# Binder design against a Staphylococcus UPF0302 domain-containing protein

The target was a UPF0302 domain-containing protein from Staphylococcus.

Target sequence: MFEETLDYAKKSFIEYLLFRYPFKSRISVWILNYLKSDRDFLNHIHFVDQIVPGHPTLEMSISHSSQHAIRYTDNNVTLIDSNAIFNTILQNDCHVDIKIHFPNSKYRDQRLDHLLLYQLLNAHHDKGYLHDVYDIEISQSVKRYLIHYLKSQIDLTLMMNEKQQFQYFSKLLNTIQFKEYE

Starting minibinder: SMSANQALRIMLEVAKEGDVDESKVIVMFLRAAFPDMTKDPLFDELDEALNKKDMKRAEDIVKKILKKFPGQ

Predicted starting complex, target first:
Amino acid sequence: MFEETLDYAKKSFIEYLLFRYPFKSRISVWILNYLKSDRDFLNHIHFVDQIVPGHPTLEMSISHSSQHAIRYTDNNVTLIDSNAIFNTILQNDCHVDIKIHFPNSKYRDQRLDHLLLYQLLNAHHDKGYLHDVYDIEISQSVKRYLIHYLKSQIDLTLMMNEKQQFQYFSKLLNTIQFKEYE
Amino acid sequence: SMSANQALRIMLEVAKEGDVDESKVIVMFLRAAFPDMTKDPLFDELDEALNKKDMKRAEDIVKKILKKFPGQ
């Protein structure tokens, strides 16, 4: 049962990020404060664990990460300049993926993992995002719930003849079932 | 959540550090988040000072803005 919408969950997560972590660049803090201020902005962003080739992507680094402090990439264009990046974000017409770089590549933030899973179930159903499932930490009780839920969704997509949603949910279910228990 | 006064006070410190890039980002944030306040000509003067990298003038203009809009 979801007592909050996805855009509110993203806003709450951004507030958590700003409280929890020091960012390598203060520009990331200004961008996050801007993004959380408007439902339209929240609807156009998508957090990722793994960068999806071909998606416009804003990368932000936590302090002590070896990655660039902030970087925007859209196919043919890479921006590192703070003013260019912020100006691009102010144009709120396009979906942008957000990748957070933590100092330790094996570190998992549980709030982020929960949001990633919520997005996989409730947003965009883009097969490119399914790679995020491999590293998300899922408890056995959540895994059992997800398997049951996904089987019901697959049955529904068959009854409604929704081919692309059937393929998406089937792929997600297979990925969760083949994921090693750890 | 972030008020105009909080952003402007941060900008005073950023301008003292001589950070033109973050100062310009703060102005872009203010223009997007507080469009009525940022219609004031002082913000055009602030943009000009930042484009010329005149950070002492930028500080003085931010102080004028804070004085003119104290409850924001």

All structures and binding outcomes here were predicted by computation, and none were measured.

## Design 1: F29L

Predicted binding deteriorated sharply after F29L. In the starting design, Phe29 on the binder's second helix lay against target Trp30, Asn33 and Tyr34. With leucine there, no reliable complex could be modelled. Leucine is hydrophobic but smaller and not flat, so this patch probably needed the broad face of an aromatic ring. The starting sequence remained the working design.

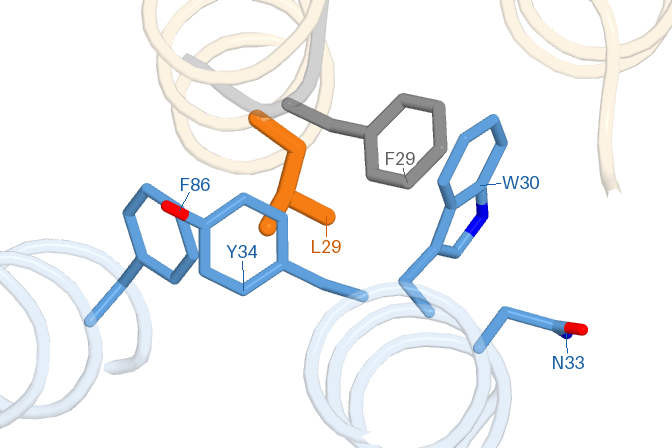
F29L beside target Trp30, Asn33, Tyr34 and Phe86, with the old side chain in gray, the new one in orange and the target's residues in blue. Throughout, dashed lines are the polar contacts of just the one model drawn; some don't hold up in repeat predictions, and the text doesn't count them.

## Design 2: M2S

M2S made for a much worse predicted binder. Met2, in the binder's N-terminal loop, had rested on target Trp30, and the serine variant had no dependable binding pose. A short, polar serine cannot cover an indole ring as methionine can, which may explain the loss. The substitution was dropped.

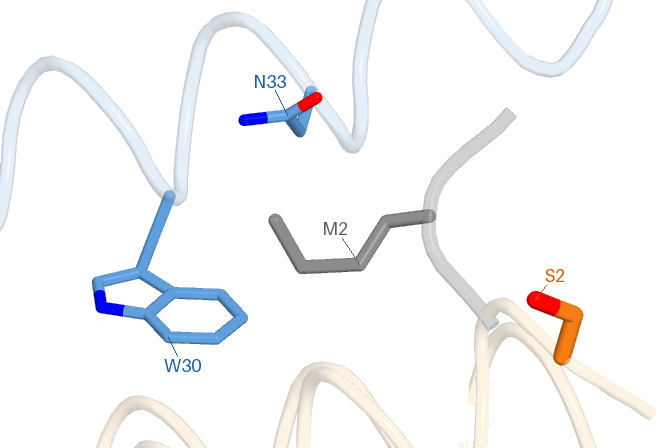
M2S near target Trp30 and Asn33, with the variant overlaid on the earlier design's pose.

## Design 3: S1V/K24P/I26N

For S1V/K24P/I26N, the computed verdict was far weaker binding. Binder Ser1 had only grazed target Lys36, while on the second helix Lys24 had leaned on target Asn83 and Ile26 on target Trp30. The variant could not be placed with confidence. Proline tends to disrupt helices, and asparagine is a polar replacement for a hydrophobic contact, so either could have been responsible. None of the three was kept.

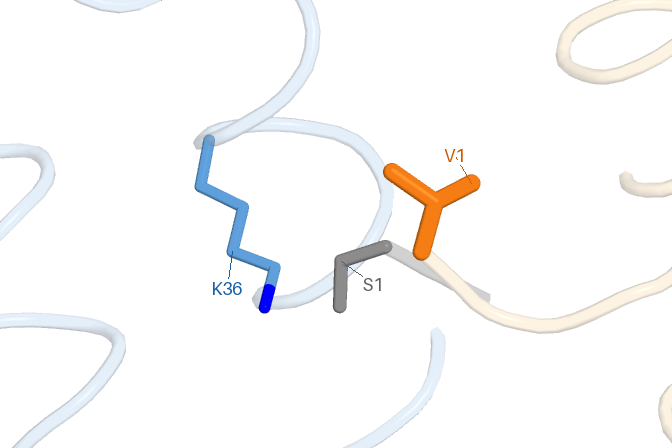
S1V near target Lys36, with the variant superimposed on the earlier design's pose.

## Design 4: F29Y

The predicted consequence of F29Y for complex formation was a gain. Binder Tyr29 kept the phenylalanine's contacts with target Trp30, Asn33 and Tyr34 and also reached target Phe86. Elsewhere, binder Asp21 lost its hydrogen bond to target Asn83. Set beside the leucine result, this suggested that the site favored a ring, perhaps with some benefit from tyrosine's extra reach. This became the working design.

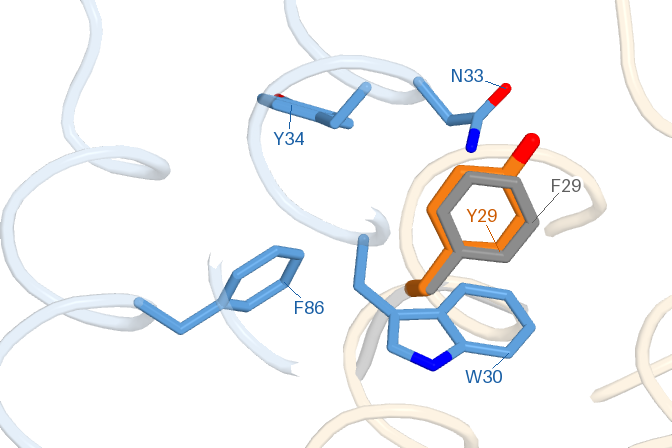
F29Y among target Trp30, Asn33, Tyr34 and Phe86.

## Design 5: Q6E/A7V/A33M

Following Q6E/A7V/A33M, the target was expected to be bound better than by the working design. On the binder's first helix, position 6 made no lasting target contact before or after, while Val7 sat against target Trp30 as alanine had. On the second helix, Met33 reached target Tyr34 and Ser37, where alanine had engaged nothing. Binder Met2 also picked up target Asn33.

The larger hydrophobic side chains plausibly filled out the interface, although no single substitution could be credited. All three were carried forward.

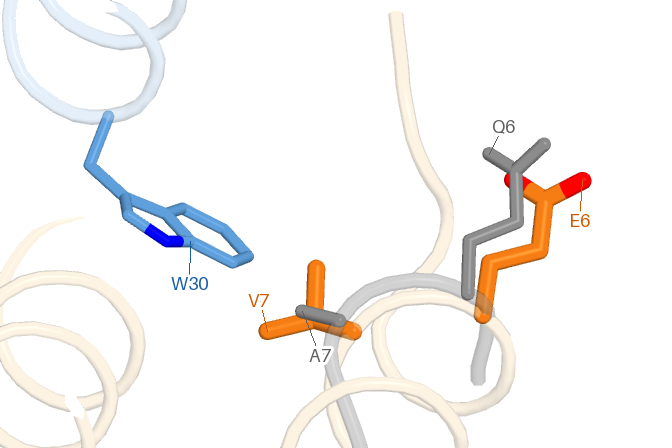
A7V and Q6E, shown with target Trp30.

## Design 6: I10E/V14G/V25I

Modelled binding deteriorated after I10E/V14G/V25I. On the binder's first helix, Glu10 preserved the isoleucine's contact with target Trp30 and added a salt bridge to target Arg26, while Gly14 lost the valine's faint touch on that arginine. Binder Ile25 met the same target residues as Val25 had: Ile27, Trp30, Ser82, Asn83 and Phe86. Binder Met2 slipped away from target Asn33.

The new salt bridge did not make up for the rest. Possible costs included a charge beside the tryptophan, a helix loosened by glycine, and crowding at position 25. The working design stayed unchanged.

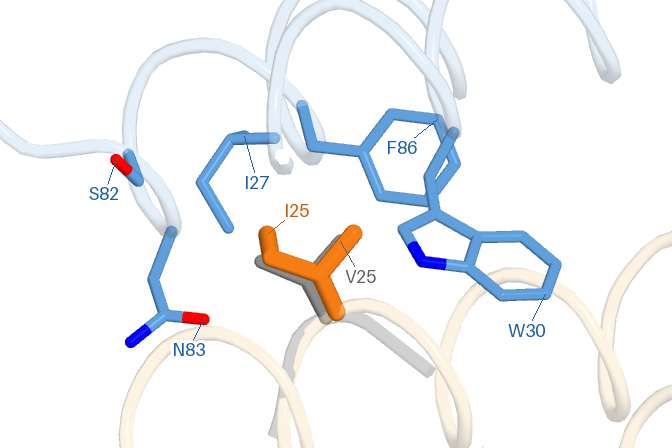
V25I surrounded by target Ile27, Trp30, Ser82, Asn83 and Phe86.

## Design 7: D36E

D36E made for an essentially unchanged binder in the predictions. Position 36, on the binder's third helix, had no persistent target contact as either aspartate or glutamate. A neutral result was consistent with keeping the same charge away from the interface. The substitution was not adopted.

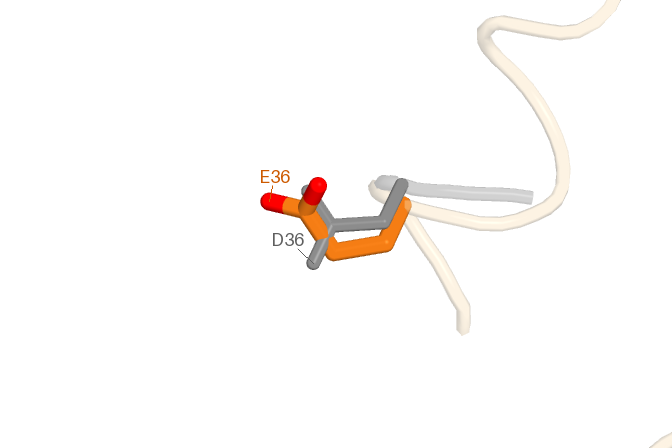
D36E, with no target residue close enough to be drawn.

## Design 8: V7A/E22L/I26V

The predicted verdict on V7A/E22L/I26V was much poorer binding. Glu22, on the binder's second helix, had packed against target Arg26, Ile27 and Trp30, forming a salt bridge with the arginine and a hydrogen bond with the tryptophan. Leu22 still touched Arg26 and Ile27 but lost both polar interactions and all contact with Trp30. Binder Ala7 and Val26 still met that tryptophan with smaller side chains, and binder Met2 lost target Asn33.

Removing the carboxylate was the likeliest cause, though thinner packing around the indole may have contributed. The set was discarded.

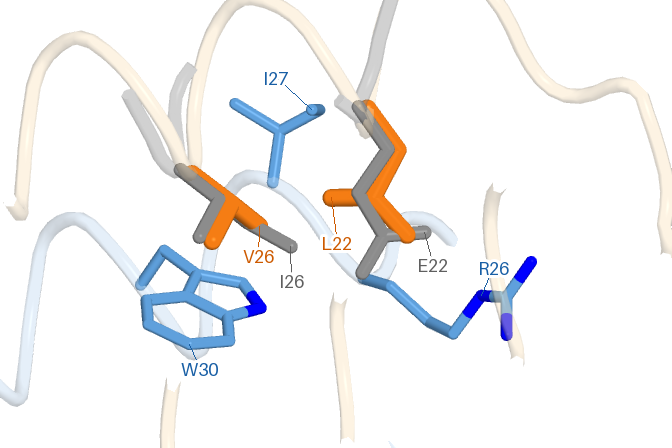
E22L and I26V beside target Arg26, Ile27 and Trp30.

## Design 9: E22D/V25E/M28L

For complex formation, E22D/V25E/M28L brought a large predicted loss. No trustworthy pose emerged. Binder Asp22 kept the charge but may have been too short to span target Arg26 and Trp30. Binder Glu25 put a charge where valine had nestled among target Ile27, Trp30 and Phe86, and Leu28 replaced a methionine that had lain along target Asn83, Phe86 and Leu90. Burying an unpaired charge seemed particularly costly, but the effects could not be separated. None was retained.

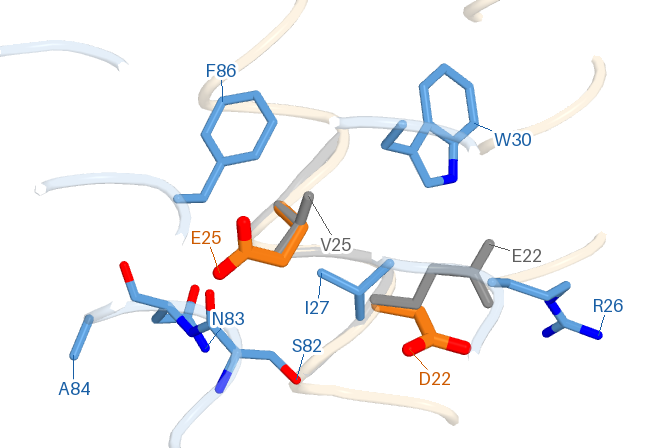
V25E and E22D laid onto the earlier design's pose, with target Arg26, Ile27, Trp30, Ser82, Asn83, Ala84 and Phe86.

## Design 10: N5Q/A15V/V27T

With N5Q/A15V/V27T, the target was predicted to be bound about as well as by the working design. Binder positions 5 and 15 on the first helix and 27 on the second made no steady contact with the target in either version. These modest changes outside the interface appeared to be tolerated, but they were not carried forward.

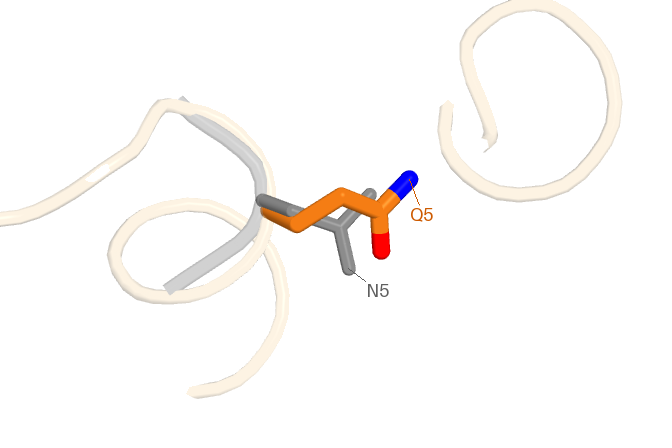
N5Q, with no target residue near enough to appear.

## Design 11: M2F/K24R/Y29N

Computed binding fell steeply after M2F/K24R/Y29N. The complex could no longer be modelled reliably. Binder Met2 had covered target Trp30 and Asn33, Lys24 had touched target Asn83, and Tyr29 had spanned target Trp30, Asn33, Tyr34 and Phe86. Losing the ring at position 29 was a likely cause, given the earlier leucine result, although the rigid phenylalanine and the bulkier arginine could not be cleared. The working design stood.

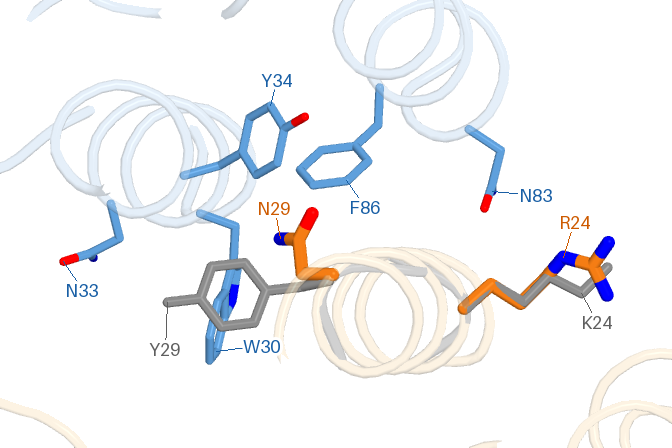
Y29N and K24R overlaid on the earlier design's pose, with target Trp30, Asn33, Tyr34, Asn83 and Phe86.

## Design 12: E17Q/M28Q/Y29F

E17Q/M28Q/Y29F made for a binder of about the same predicted strength. Gln17, on the binder's first helix, gave up the glutamate's salt bridge to target Arg26. Binder Gln28 held on to target Phe86 but not Asn83 or Leu90, and binder Met2 lost target Asn33. Binder Phe29 kept all of the tyrosine's contacts, this time including target Phe86.

The lost contacts did not explain the steady outcome. In this combination, neither the Glu17 salt bridge nor the Tyr29 hydroxyl seemed essential. The substitutions were not taken up.

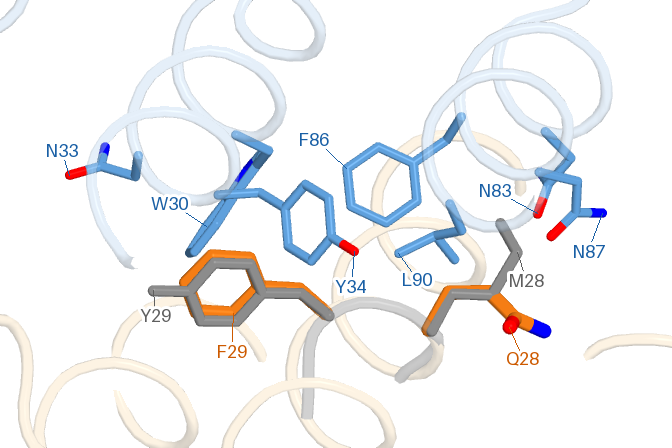
Y29F and M28Q with target Trp30, Asn33, Tyr34, Asn83, Phe86, Asn87 and Leu90.

## Design 13: E22V/V25I/M28L

The verdict on E22V/V25I/M28L was that predicted binding worsened greatly. The variant found no convincing pose. Binder Val22 could supply neither the glutamate's salt bridge to target Arg26 nor its hydrogen bond to target Trp30. Binder Ile25 and Leu28 also changed the shape of the surface facing target Asn83 and Phe86. Each had appeared in an earlier unfavorable combination, so the blame could not be confined to position 22. All three were dropped.

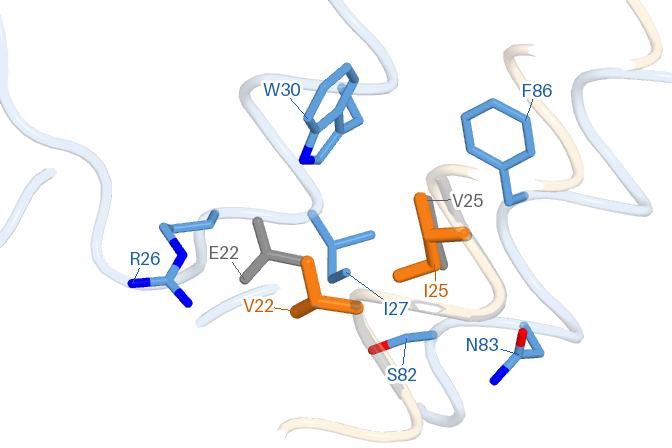
V25I and E22V superimposed on the earlier design's pose, with target Arg26, Ile27, Trp30, Ser82, Asn83 and Phe86.

## Design 14: S23A/M28K/D47K

The modelled effect of S23A/M28K/D47K on complex formation was a gain. Binder Lys28 kept the methionine's packing on target Phe86 and Leu90, added target Asn87, and formed a hydrogen bond to target Asn83. Binder Asp21 also gained a hydrogen bond to Asn83, involving the backbone. Binder positions 23 and 47, on the second and fourth helices, stayed clear of the target.

Lysine's long carbon chain and polar tip plausibly suited this mixed surface. Still, Ala23 may have steadied its helix and Lys47 altered the overall charge, so the credit belonged to the set. This became the working design.

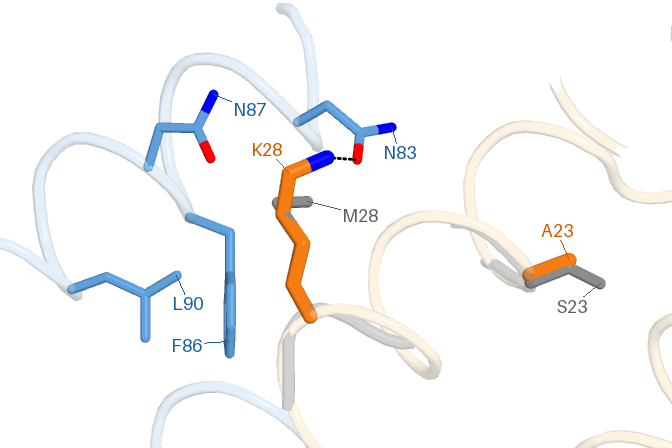
M28K and S23A, shown with target Asn83, Phe86, Asn87 and Leu90.

## Design 15: E22Y

After E22Y, the target was expected to be bound far less well than by the working design. No credible pose remained. Tyrosine lacks the charge that had paired binder Glu22 with target Arg26, and its ring may have been too bulky for the space beside target Ile27 and Trp30. As a lone substitution, this was the most direct evidence that position 22 mattered. Glu22 was kept.

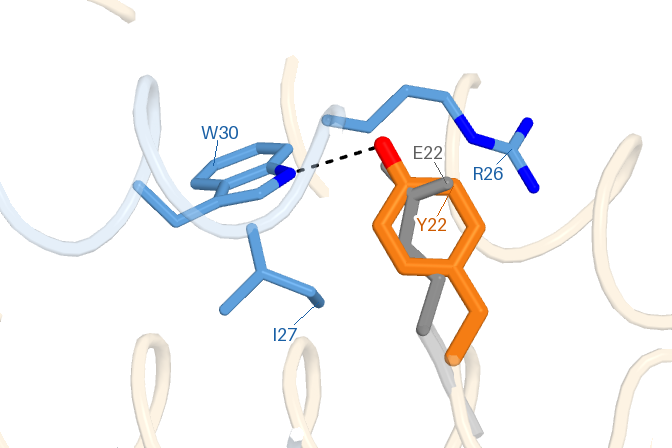
E22Y next to target Arg26, Ile27 and Trp30.

## Design 16: V14Y/E17Y/K28V

Predicted binding deteriorated severely after V14Y/E17Y/K28V. The binder could not be confidently positioned on the target. Large rings replaced binder Val14, which had brushed target Arg26, and Glu17, which had formed a salt bridge with it. Binder Val28 was short and had no side-chain group to hydrogen-bond with target Asn83. Crowding near the arginine and lost reach at position 28 were both plausible causes. The set was rejected.

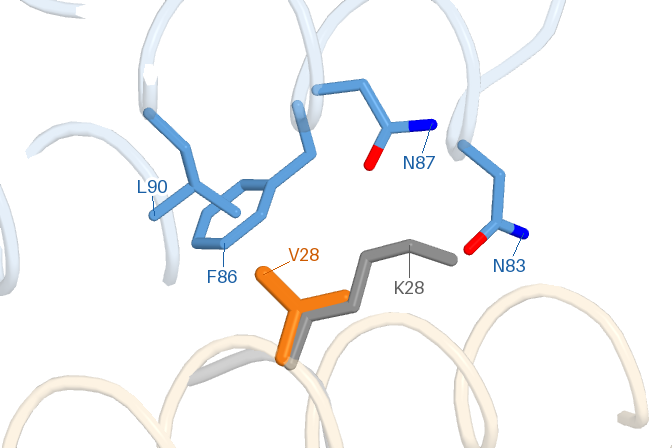
K28V laid onto the earlier design's pose, with target Asn83, Phe86, Asn87 and Leu90.

## Design 17: E17Y/D21T/K28T

E17Y/D21T/K28T made for a far weaker binder in the models. Binder Tyr17 lost the salt bridge to target Arg26 and found no stable contact in its place. Binder Thr21 removed a like-charge approach to target Asp81, but lost the backbone hydrogen bond to target Asn83 and only skimmed target Ser82. Binder Thr28 still touched target Phe86 and Leu90, but no longer Asn83 or Asn87. Binder Met2 lost target Asn33.

Giving up the hydrogen bonds to Asn83, along with the other contacts, probably outweighed any relief of charge repulsion. None of these substitutions was kept.

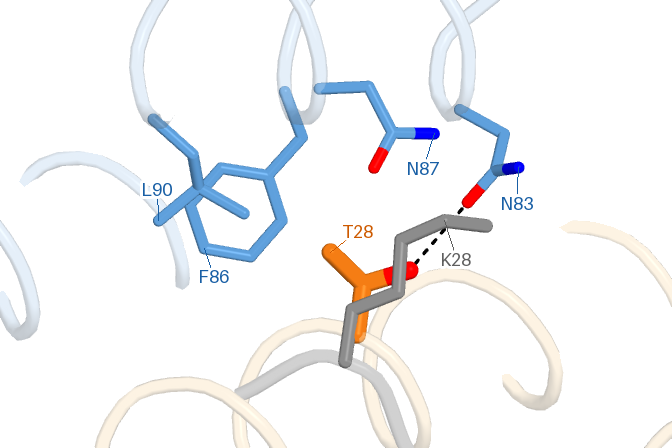
K28T beside target Asn83, Phe86, Asn87 and Leu90.

## The final design

The best overall was design 14, which carried Q6E/A7V/S23A/M28K/F29Y/A33M/D47K. It was predicted to bind far better than the starting design, with a confidently modelled interface.

Final sequence: SMSANEVLRIMLEVAKEGDVDEAKVIVKYLRAMFPDMTKDPLFDELKEALNKKDMKRAEDIVKKILKKFPGQ

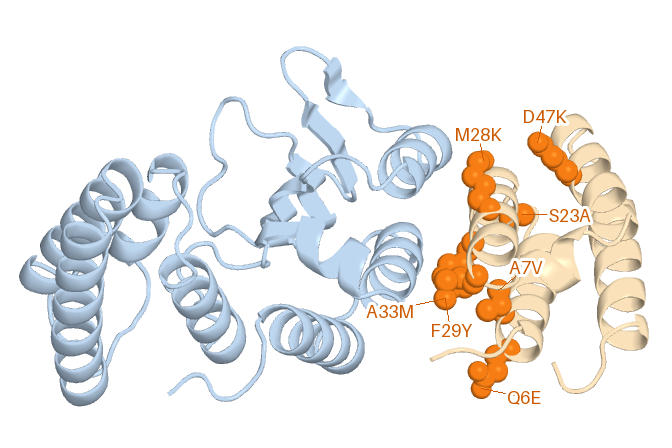
The whole final complex, with the target in pale blue, the binder in pale orange and the side chains that differ from the start as orange spheres.

## What the predictions favored

The predictions favored hydrophobic cover around target Trp30, supplied by binder Met2, Val7, Ile10, Val25, Ile26 and Tyr29. Position 29 needed an aromatic ring: tyrosine beat phenylalanine as a single substitution, though phenylalanine was tolerated in a later combination. Val25 sat between the target's Trp30 and Phe86 helices, and both designs with isoleucine there, like the one with glutamate, fared worse. Binder Ala32 and Met33 extended the final interface to target Tyr34 and Ser37, respectively.

Among the polar contacts, the models favored glutamate at binder position 22, linking target Arg26 and Trp30. Every design that replaced it was far worse. Binder Glu17 and Asp19 also paired with Arg26 in the final model, although Glu17 appeared less important. Position 28 suited a long, flexible side chain. The best design had lysine there, lying along target Phe86 and Leu90 and joining binder Asp21 in hydrogen-bonding to target Asn83.

The predictions argued most directly against leucine at binder position 29, serine at 2 and tyrosine at 22. Evidence from combined substitutions also discouraged proline in the second helix, polar residues at 25 or 26, and short or branched side chains at 28. Mild changes away from the interface, at binder positions 5, 15, 27 and 36, made little predicted difference.